Substitutions in a minibinder against a TPM domain-containing protein

The target is a TPM domain-containing protein from Alcaligenaceae.

Target sequence: MAGNKLINSLGITQLSGVLIKRKYFNDRAVAELESYIRESETKHKAELVVAIETLPPSGQTLSQERALEVFGRLRVWDTPLNSGVLLYINLSVRTIEIIADRGIEVSNASWQSVCSGISTHFAQKQYMIGLKKGIEEITELLAENHMEDIENPEENRLSNKPHFL

Starting binder sequence: QRRERERERRRRLKEELKRRRERFNSGDLSDDEQIALSREMLEIAAQFYPSGGMHTYMSKLLDEAVGGSPSERELFFRTMRVFLKVFLEQL

Folding the sequences together gives this model.
Amino acid sequence: MAGNKLINSLGITQLSGVLIKRKYFNDRAVAELESYIRESETKHKAELVVAIETLPPSGQTLSQERALEVFGRLRVWDTPLNSGVLLYINLSVRTIEIIADRGIEVSNASWQSVCSGISTHFAQKQYMIGLKKGIEEITELLAENHMEDIENPEENRLSNKPHFL
Amino acid sequence: QRRERERERRRRLKEELKRRRERFNSGDLSDDEQIALSREMLEIAAQFYPSGGMHTYMSKLLDEAVGGSPSERELFFRTMRVFLKVFLEQL
């Protein structure tokens, strides 16, 4: 009986991310989020990638380890100014990670503050509110700290759509 | 030809990286040895993407780990293992 309870608990955890996506990230919500990301990139020269994962990390994988894997696989590092920023979200365990490439001069404390703000909203099931505010805060940080005057900026090399993993 | 020499060079670098990764994963290294080996592997990785890449982010983490606690260094070593896995898969 105890072993069956543990198995059922793990299954419920895996389903919670899928159910959160289904309930809170319908097509309208996703289009709204994409619009926020696109608007953000009009205000800074960085390349913001948002990745949202529904299943919990496998085994003993830490969220920052998974975020690094996603950063690599989505090629967030592949920008001409080393200006890629990943906002990684795992819905099932409600973790948030930000990885900013070397060209971004924003402190780790500032990124941690953004992540904490999003996490607070997620704890209240305010997923879209938290994400929108998080993107706005990231945008403000990037606009303040990524201000090289590039007369012919290269086209955005990374997708503006949120990536659901 | 020039393209064949470049392909051979990249193959050698990839094998050098794989051998070091194997040693890194062996469990037989001190923290100082793991740090030194991580630096070597990041230098090899840089030769694949000289203008930038995941290795530049990992170099920042390495510098932070050098001055860190034993637990912060262990977190870096775990992260380095993830980096090597992803980096080699993308080559």

All structures and outcomes described here are computed, with each design judged at its predicted interface, and none is measured.

Design 1. The V86->F variant is predicted to bind less strongly than the starting binder. The substitution replaces a compact, branched side chain in the binder's fourth helix with a large aromatic ring. Neither sequence settles into a reliable position on the target, so there are no trustworthy contacts to explain the difference. The starting binder remains the running best.

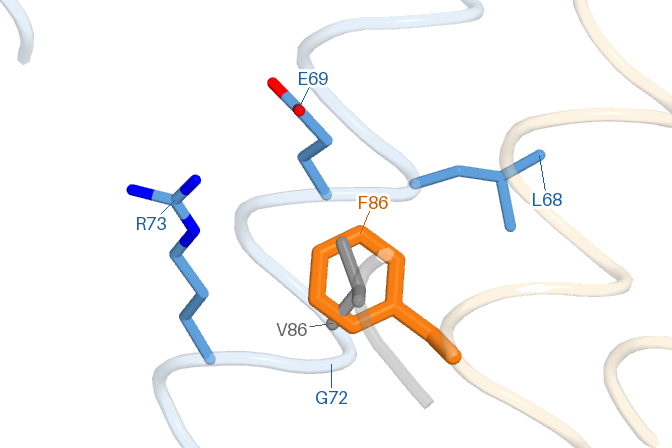
V86->F near target L68, E69, G72 and R73, with the old side chain in gray, the new one in orange and the target's residues in blue. In every panel, a dashed line is a polar contact in that particular model; the discussion ignores those that don't recur across predictions.

Design 2. The binder with S51->G is expected to bind the target about as avidly as the running best. Binder position 51 lies in a loop, where glycine removes a hydroxyl group and allows the backbone more freedom. The placement on the target is uncertain both before and after, and the substitution is not kept.

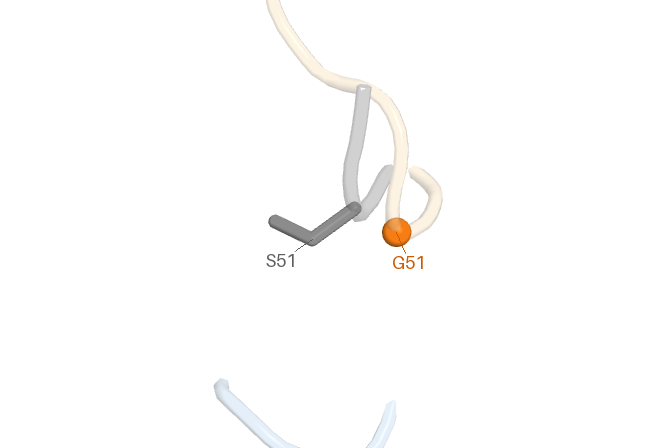
S51->G, with no target residue close enough to be drawn.

Design 3. The R78->Y variant is predicted to be a weaker binder than the running best. A flexible, positively charged side chain in the fourth helix gives way to a neutral aromatic one. The charge may matter, but with neither version docking convincingly, no particular contact can be blamed. R78 stays.

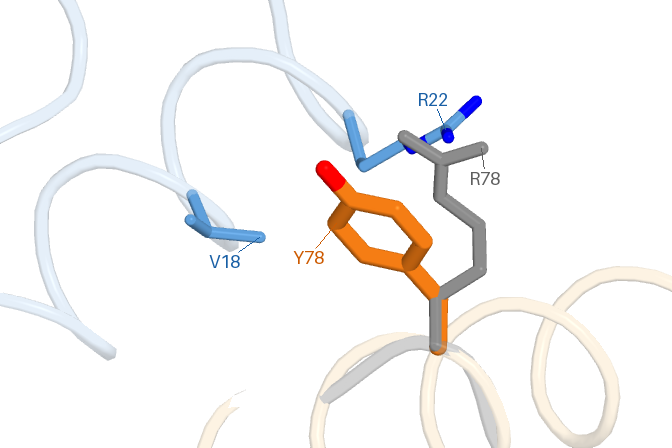
R78->Y, with the old binder laid onto the new pose and target V18 and R22 drawn.

Design 4. Predicted binding of the target improves after T56->S. The binder now takes up a well-defined position, with S56, in its third helix, resting against R102 in a target loop. Serine keeps threonine's hydroxyl but lacks its methyl group, so a plausible reading is that the smaller, unbranched residue lets the helix sit closer to the target. The earlier placement is too uncertain to confirm a clash. T56->S is carried forward, and this design becomes the running best.

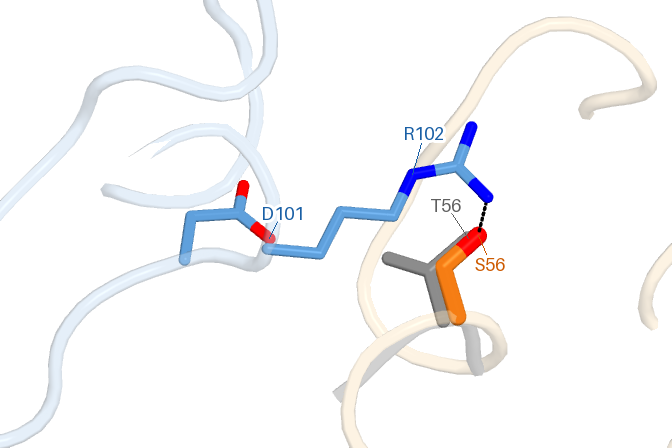
T56->S beside target D101 and R102.

Design 5. The R78->V variant is predicted to bind far less strongly than the running best. Binder R78 forms a salt bridge with target E65, hydrogen-bonds to the backbone of target Q60, and lies against L62 and E65. Valine is too short to span these sites and offers neither a charge nor a side-chain hydrogen-bond donor, and the variant has no dependable binding position. Since tyrosine also fares poorly here, the position appears to call for arginine's combination of reach and positive charge. R78 is retained.

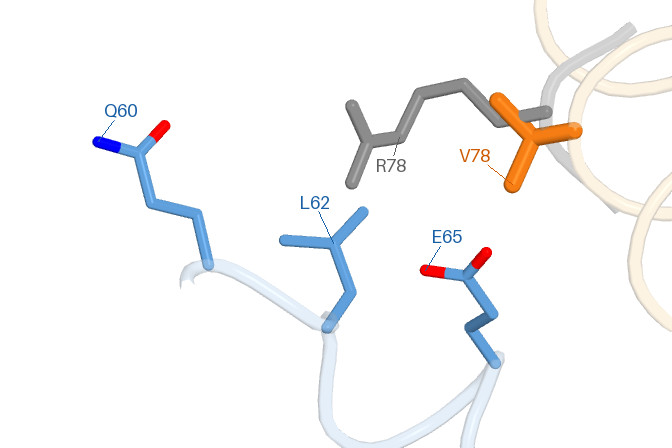
R78->V with target Q60, L62 and E65.

Design 6. The binder with E89->P is expected to bind the target much less avidly than the running best. Binder E89, near the end of the fourth helix, makes a salt bridge with target R73. Proline removes the negative charge and also lacks the backbone NH that a helix uses for hydrogen bonding. The model can no longer place the binder reliably. Either the lost ion pair or a distorted helix could be responsible, and this substitution cannot separate them. It is discarded.

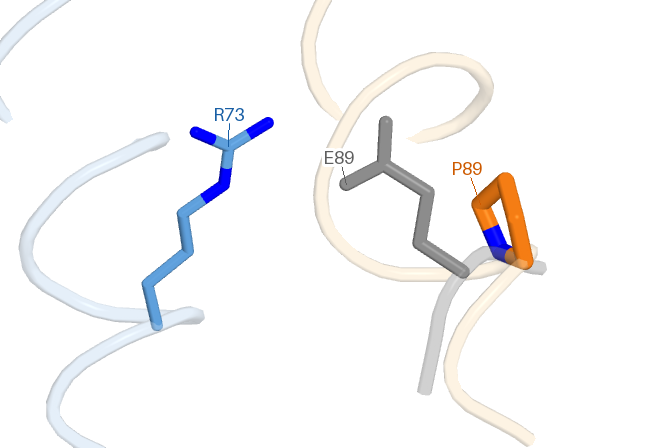
E89->P near target R73, with the variant laid onto the earlier design's pose.

Design 7. The S56->R variant is expected to be a far weaker binder than the running best. Where the small binder serine touches target R102, the substitution introduces a long side chain with the same charge as that neighbor. The well-defined docking disappears. Crowding and repulsion between the two arginines are both likely contributors, and S56 stays.

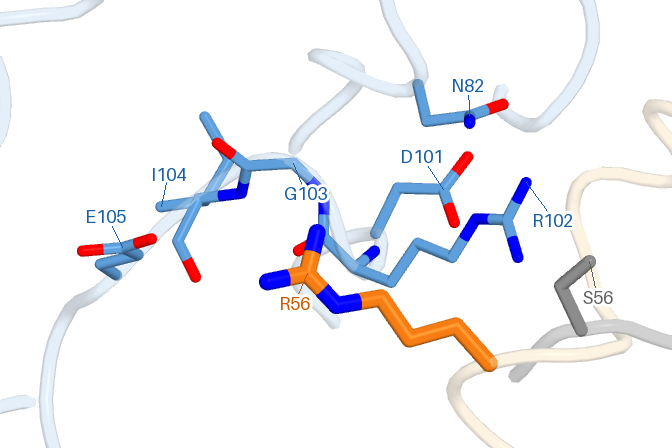
S56->R laid onto the earlier design's pose, among target N82, D101, R102, G103, I104 and E105.

Design 8. Modelled binding of the target deteriorates after S56->Q. Glutamine is polar and uncharged, like serine, yet the binder again loses its settled position against target R102. Threonine, glutamine and arginine are all larger than serine and all fare worse, which points to limited room at binder position 56. The steeper fall with arginine suggests an added cost from its charge or greater length. Serine is kept.

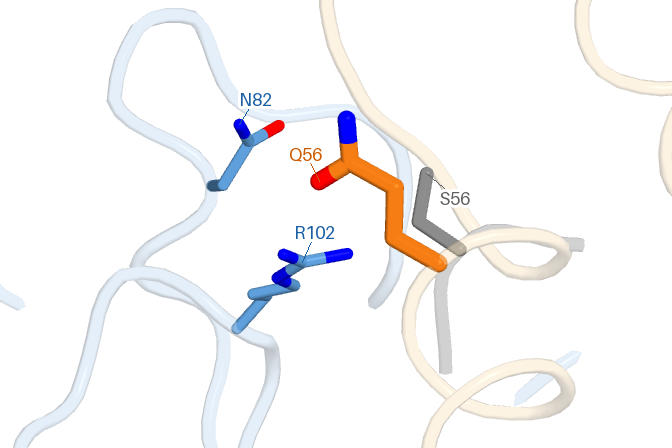
S56->Q with target N82 and R102.

Design 9. The F83->W variant is predicted to bind less strongly than the running best. Binder F83, in the fourth helix, only grazes target L68. Tryptophan offers more hydrophobic surface, but the result is an uncertain placement with no identifiable gain in contact. The larger ring may disturb packing among the binder's own helices, although the slight original contact says little about the cause. F83 stays.

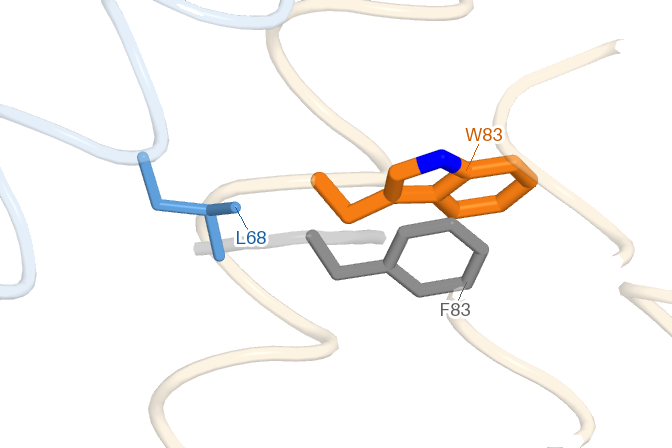
F83->W near target L68.

Design 10. The binder with M54->L is expected to bind the target less avidly than the running best. Binder M54, in the third helix, lies on a nonpolar patch made of target L68, G72 and W77. Because glycine has no side chain, G72 leaves space on the target helix for a binder residue to fill. Leucine is also hydrophobic, but it is shorter and forked, and with it the docking becomes unreliable. The patch seems to require a suitable reach and shape as well as nonpolar character. The substitution is dropped.

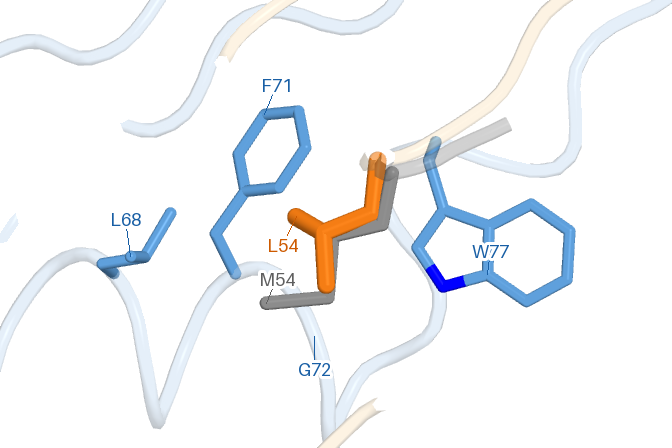
M54->L with target L68, F71, G72 and W77.

Design 11. The Q90->I variant is predicted to be a weaker binder than the running best. Binder Q90, at the end of the fourth helix, hydrogen-bonds to the backbone of target G72. Isoleucine's side chain cannot make this bond, and it branches immediately next to the backbone, which limits how it can adapt to a surface. The variant has no clear binding position, possibly because isoleucine gives up one contact without being able to reach another. Q90 is retained.

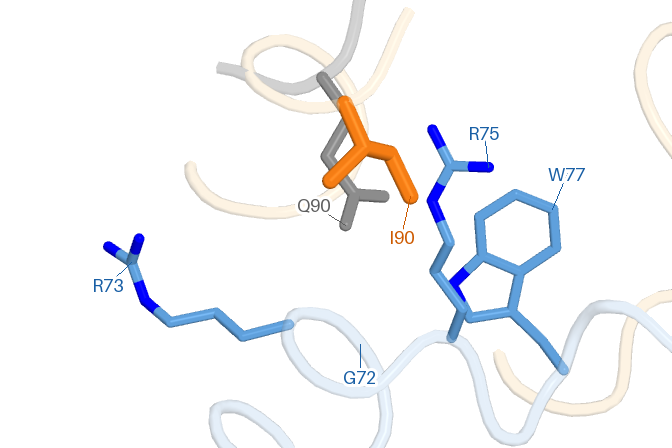
Q90->I with target G72, R73, R75 and W77.

Design 12. Predicted binding of the target improves greatly after M54->F. Binder F54 keeps methionine's contacts with target L68, G72 and W77 and also reaches F71. Other parts of the interface shift too: binder Y57 now meets target F71 and R102, and binder T79 meets target L68, while binder Y49 loses contact with target W77. A flat ring is well suited to lying over a glycine between aromatic neighbors, and it extends farther than leucine. The gain may come from the closer seating of both helices as much as from the ring itself. M54->F joins T56->S in the running best.

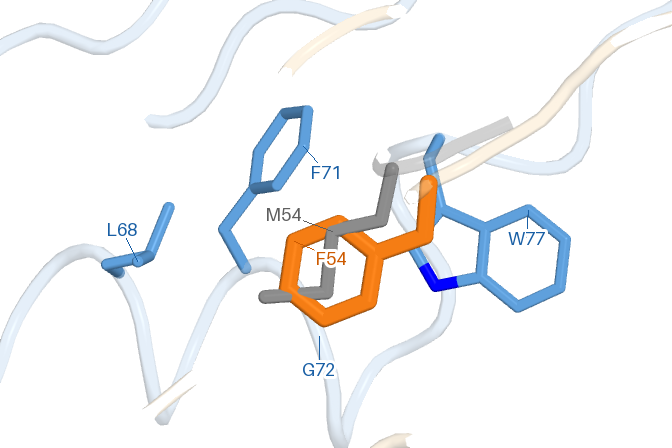
M54->F with target L68, F71, G72 and W77.

Design 13. The T79->L variant is predicted to bind more strongly than the running best. Binder T79, in the fourth helix, touches only target L68, whereas L79 lies against Q64, E65 and L68. These three residues are neighbors on the surface of one target helix. Although Q64 and E65 have polar tips, their carbon stems can support a hydrophobic side chain, and leucine's extra reach likely lets it cover them together with L68. Leucine also suits a helical backbone better than threonine does. T79->L is carried forward as the new running best.

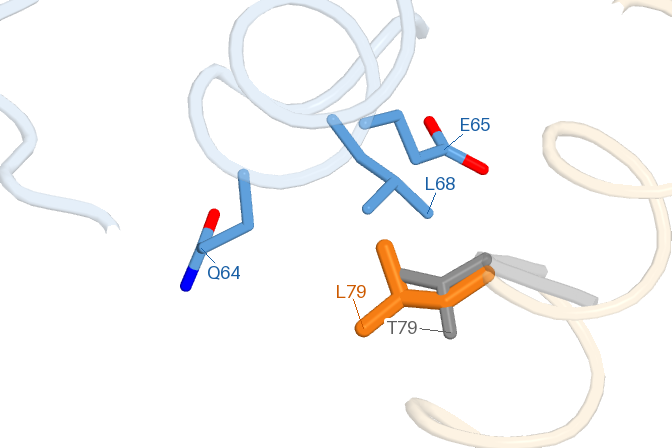
T79->L with target Q64, E65 and L68.

Design 14. The binder with V82->I is expected to bind the target about as avidly as the running best. Binder V82, roughly one helical turn beyond L79, sits against target E65, L68 and E69, and isoleucine touches the same three residues. The additional carbon appears to fit without finding a new partner. V82 is left in place.

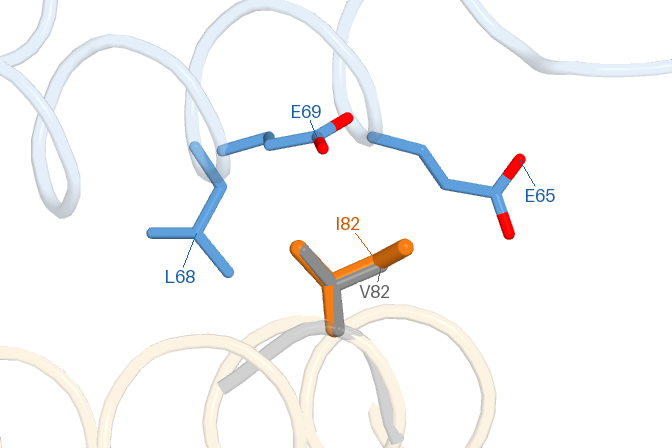
V82->I with target E65, L68 and E69.

Design 15. The K60->D variant is expected to be a much weaker binder than the running best. Binder K60, in the third helix, lies alongside target R102. Charge alone would suggest that aspartate is the better partner for an arginine, but the variant cannot be positioned reliably. The original contact is one of packing, which lysine's long carbon chain can supply and a short carboxylate probably cannot. Aspartate is also a poor helix former, and it might be repelled by target D101. These possibilities remain unresolved, and K60 stays.

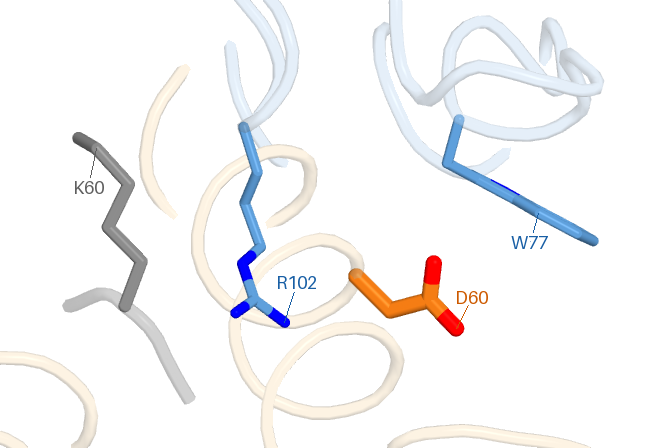
K60->D near target W77 and R102, with the variant laid onto the earlier design's pose.

Design 16. Modelled binding of the target remains comparable after Q90->M. The hydrogen bond from binder Q90 to the backbone of target G72 is lost, and M90 rests on target W77 instead. This looks like an even exchange of a polar contact for a nonpolar one, so the hydrogen bond appears dispensable. Glutamine and methionine share a long, flexible shape that isoleucine lacks, which may explain design 11, though that design has a different background. Q90 is kept.

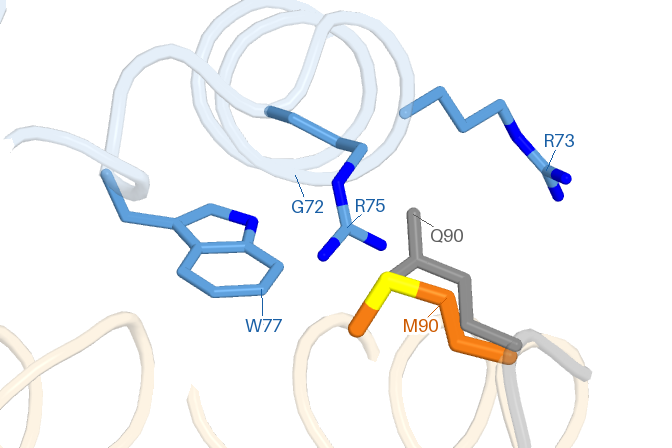
Q90->M with target G72, R73, R75 and W77.

Design 17. The F54->M variant is predicted to bind about as strongly as the running best. Back at binder position 54, methionine now touches the same target residues as phenylalanine: L68, F71, G72 and W77. Binder Y57 gains contact with target A100 and binder E64 gains a hydrogen bond to target N108, while binder V86 loses contact with target R73. The large predicted advantage of phenylalanine in design 12 thus depends on context. The two comparisons differ only by T79->L, which suggests that either F54 or L79 can help seat the binder on this patch and that their benefits overlap. F54 is retained.

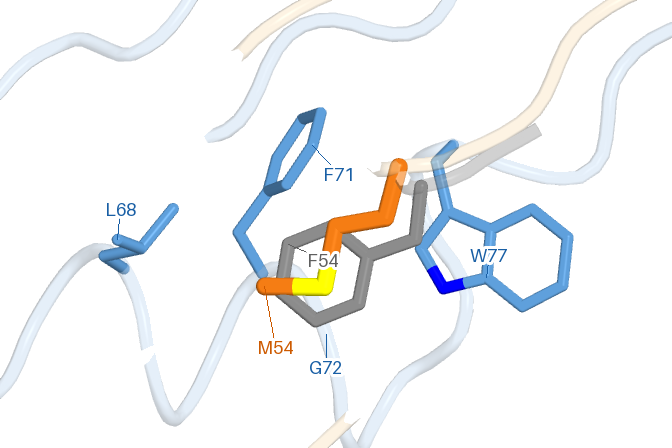
F54->M with target L68, F71, G72 and W77.

The best design overall is design 13, which carries T56->S, M54->F and T79->L. It is predicted to bind far more strongly than the starting binder, and its modelled interface is well defined.

Final binder sequence: QRRERERERRRRLKEELKRRRERFNSGDLSDDEQIALSREMLEIAAQFYPSGGFHSYMSKLLDEAVGGSPSERELFFRLMRVFLKVFLEQL

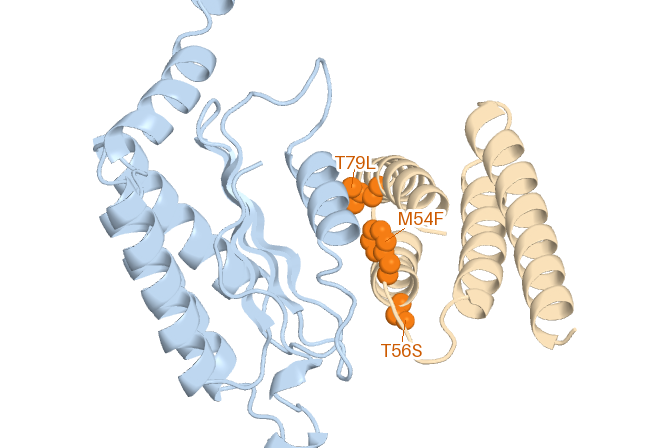
The whole final complex, with the target in pale blue, the binder in pale orange and the side chains that differ from the start as orange spheres.

The predictions favor a binder that covers the target's nonpolar patch of L68, F71, G72 and W77, using its third and fourth helices. Binder position 54 does best with a far-reaching hydrophobic side chain: phenylalanine, or equally methionine once L79 is present. Leucine is preferred to threonine at 79, against target Q64, E65 and L68, and either valine or isoleucine serves at 82. Binder Y57, M58, V86 and, in the final model, Y49 add further packing. Beside target R102, the predictions favor a small serine at binder position 56 and the long lysine at 60.

Around this center, the favored design pairs opposite charges: binder R78 with target E65, binder K85 with target E69, and binder E89 with target R73. R78 has the best support from substitutions, while K85 is untested and also sits close to the like charge of target R73. Binder position 90 accepts a long, flexible residue, either glutamine reaching the target's G72 backbone or methionine reaching its W77. The predictions disfavor larger residues at 56, leucine at 54, aspartate at 60, valine or tyrosine at 78, tryptophan at 83, proline at 89 and isoleucine at 90, as well as phenylalanine at 86, which is tried only in the poorly positioned starting binder.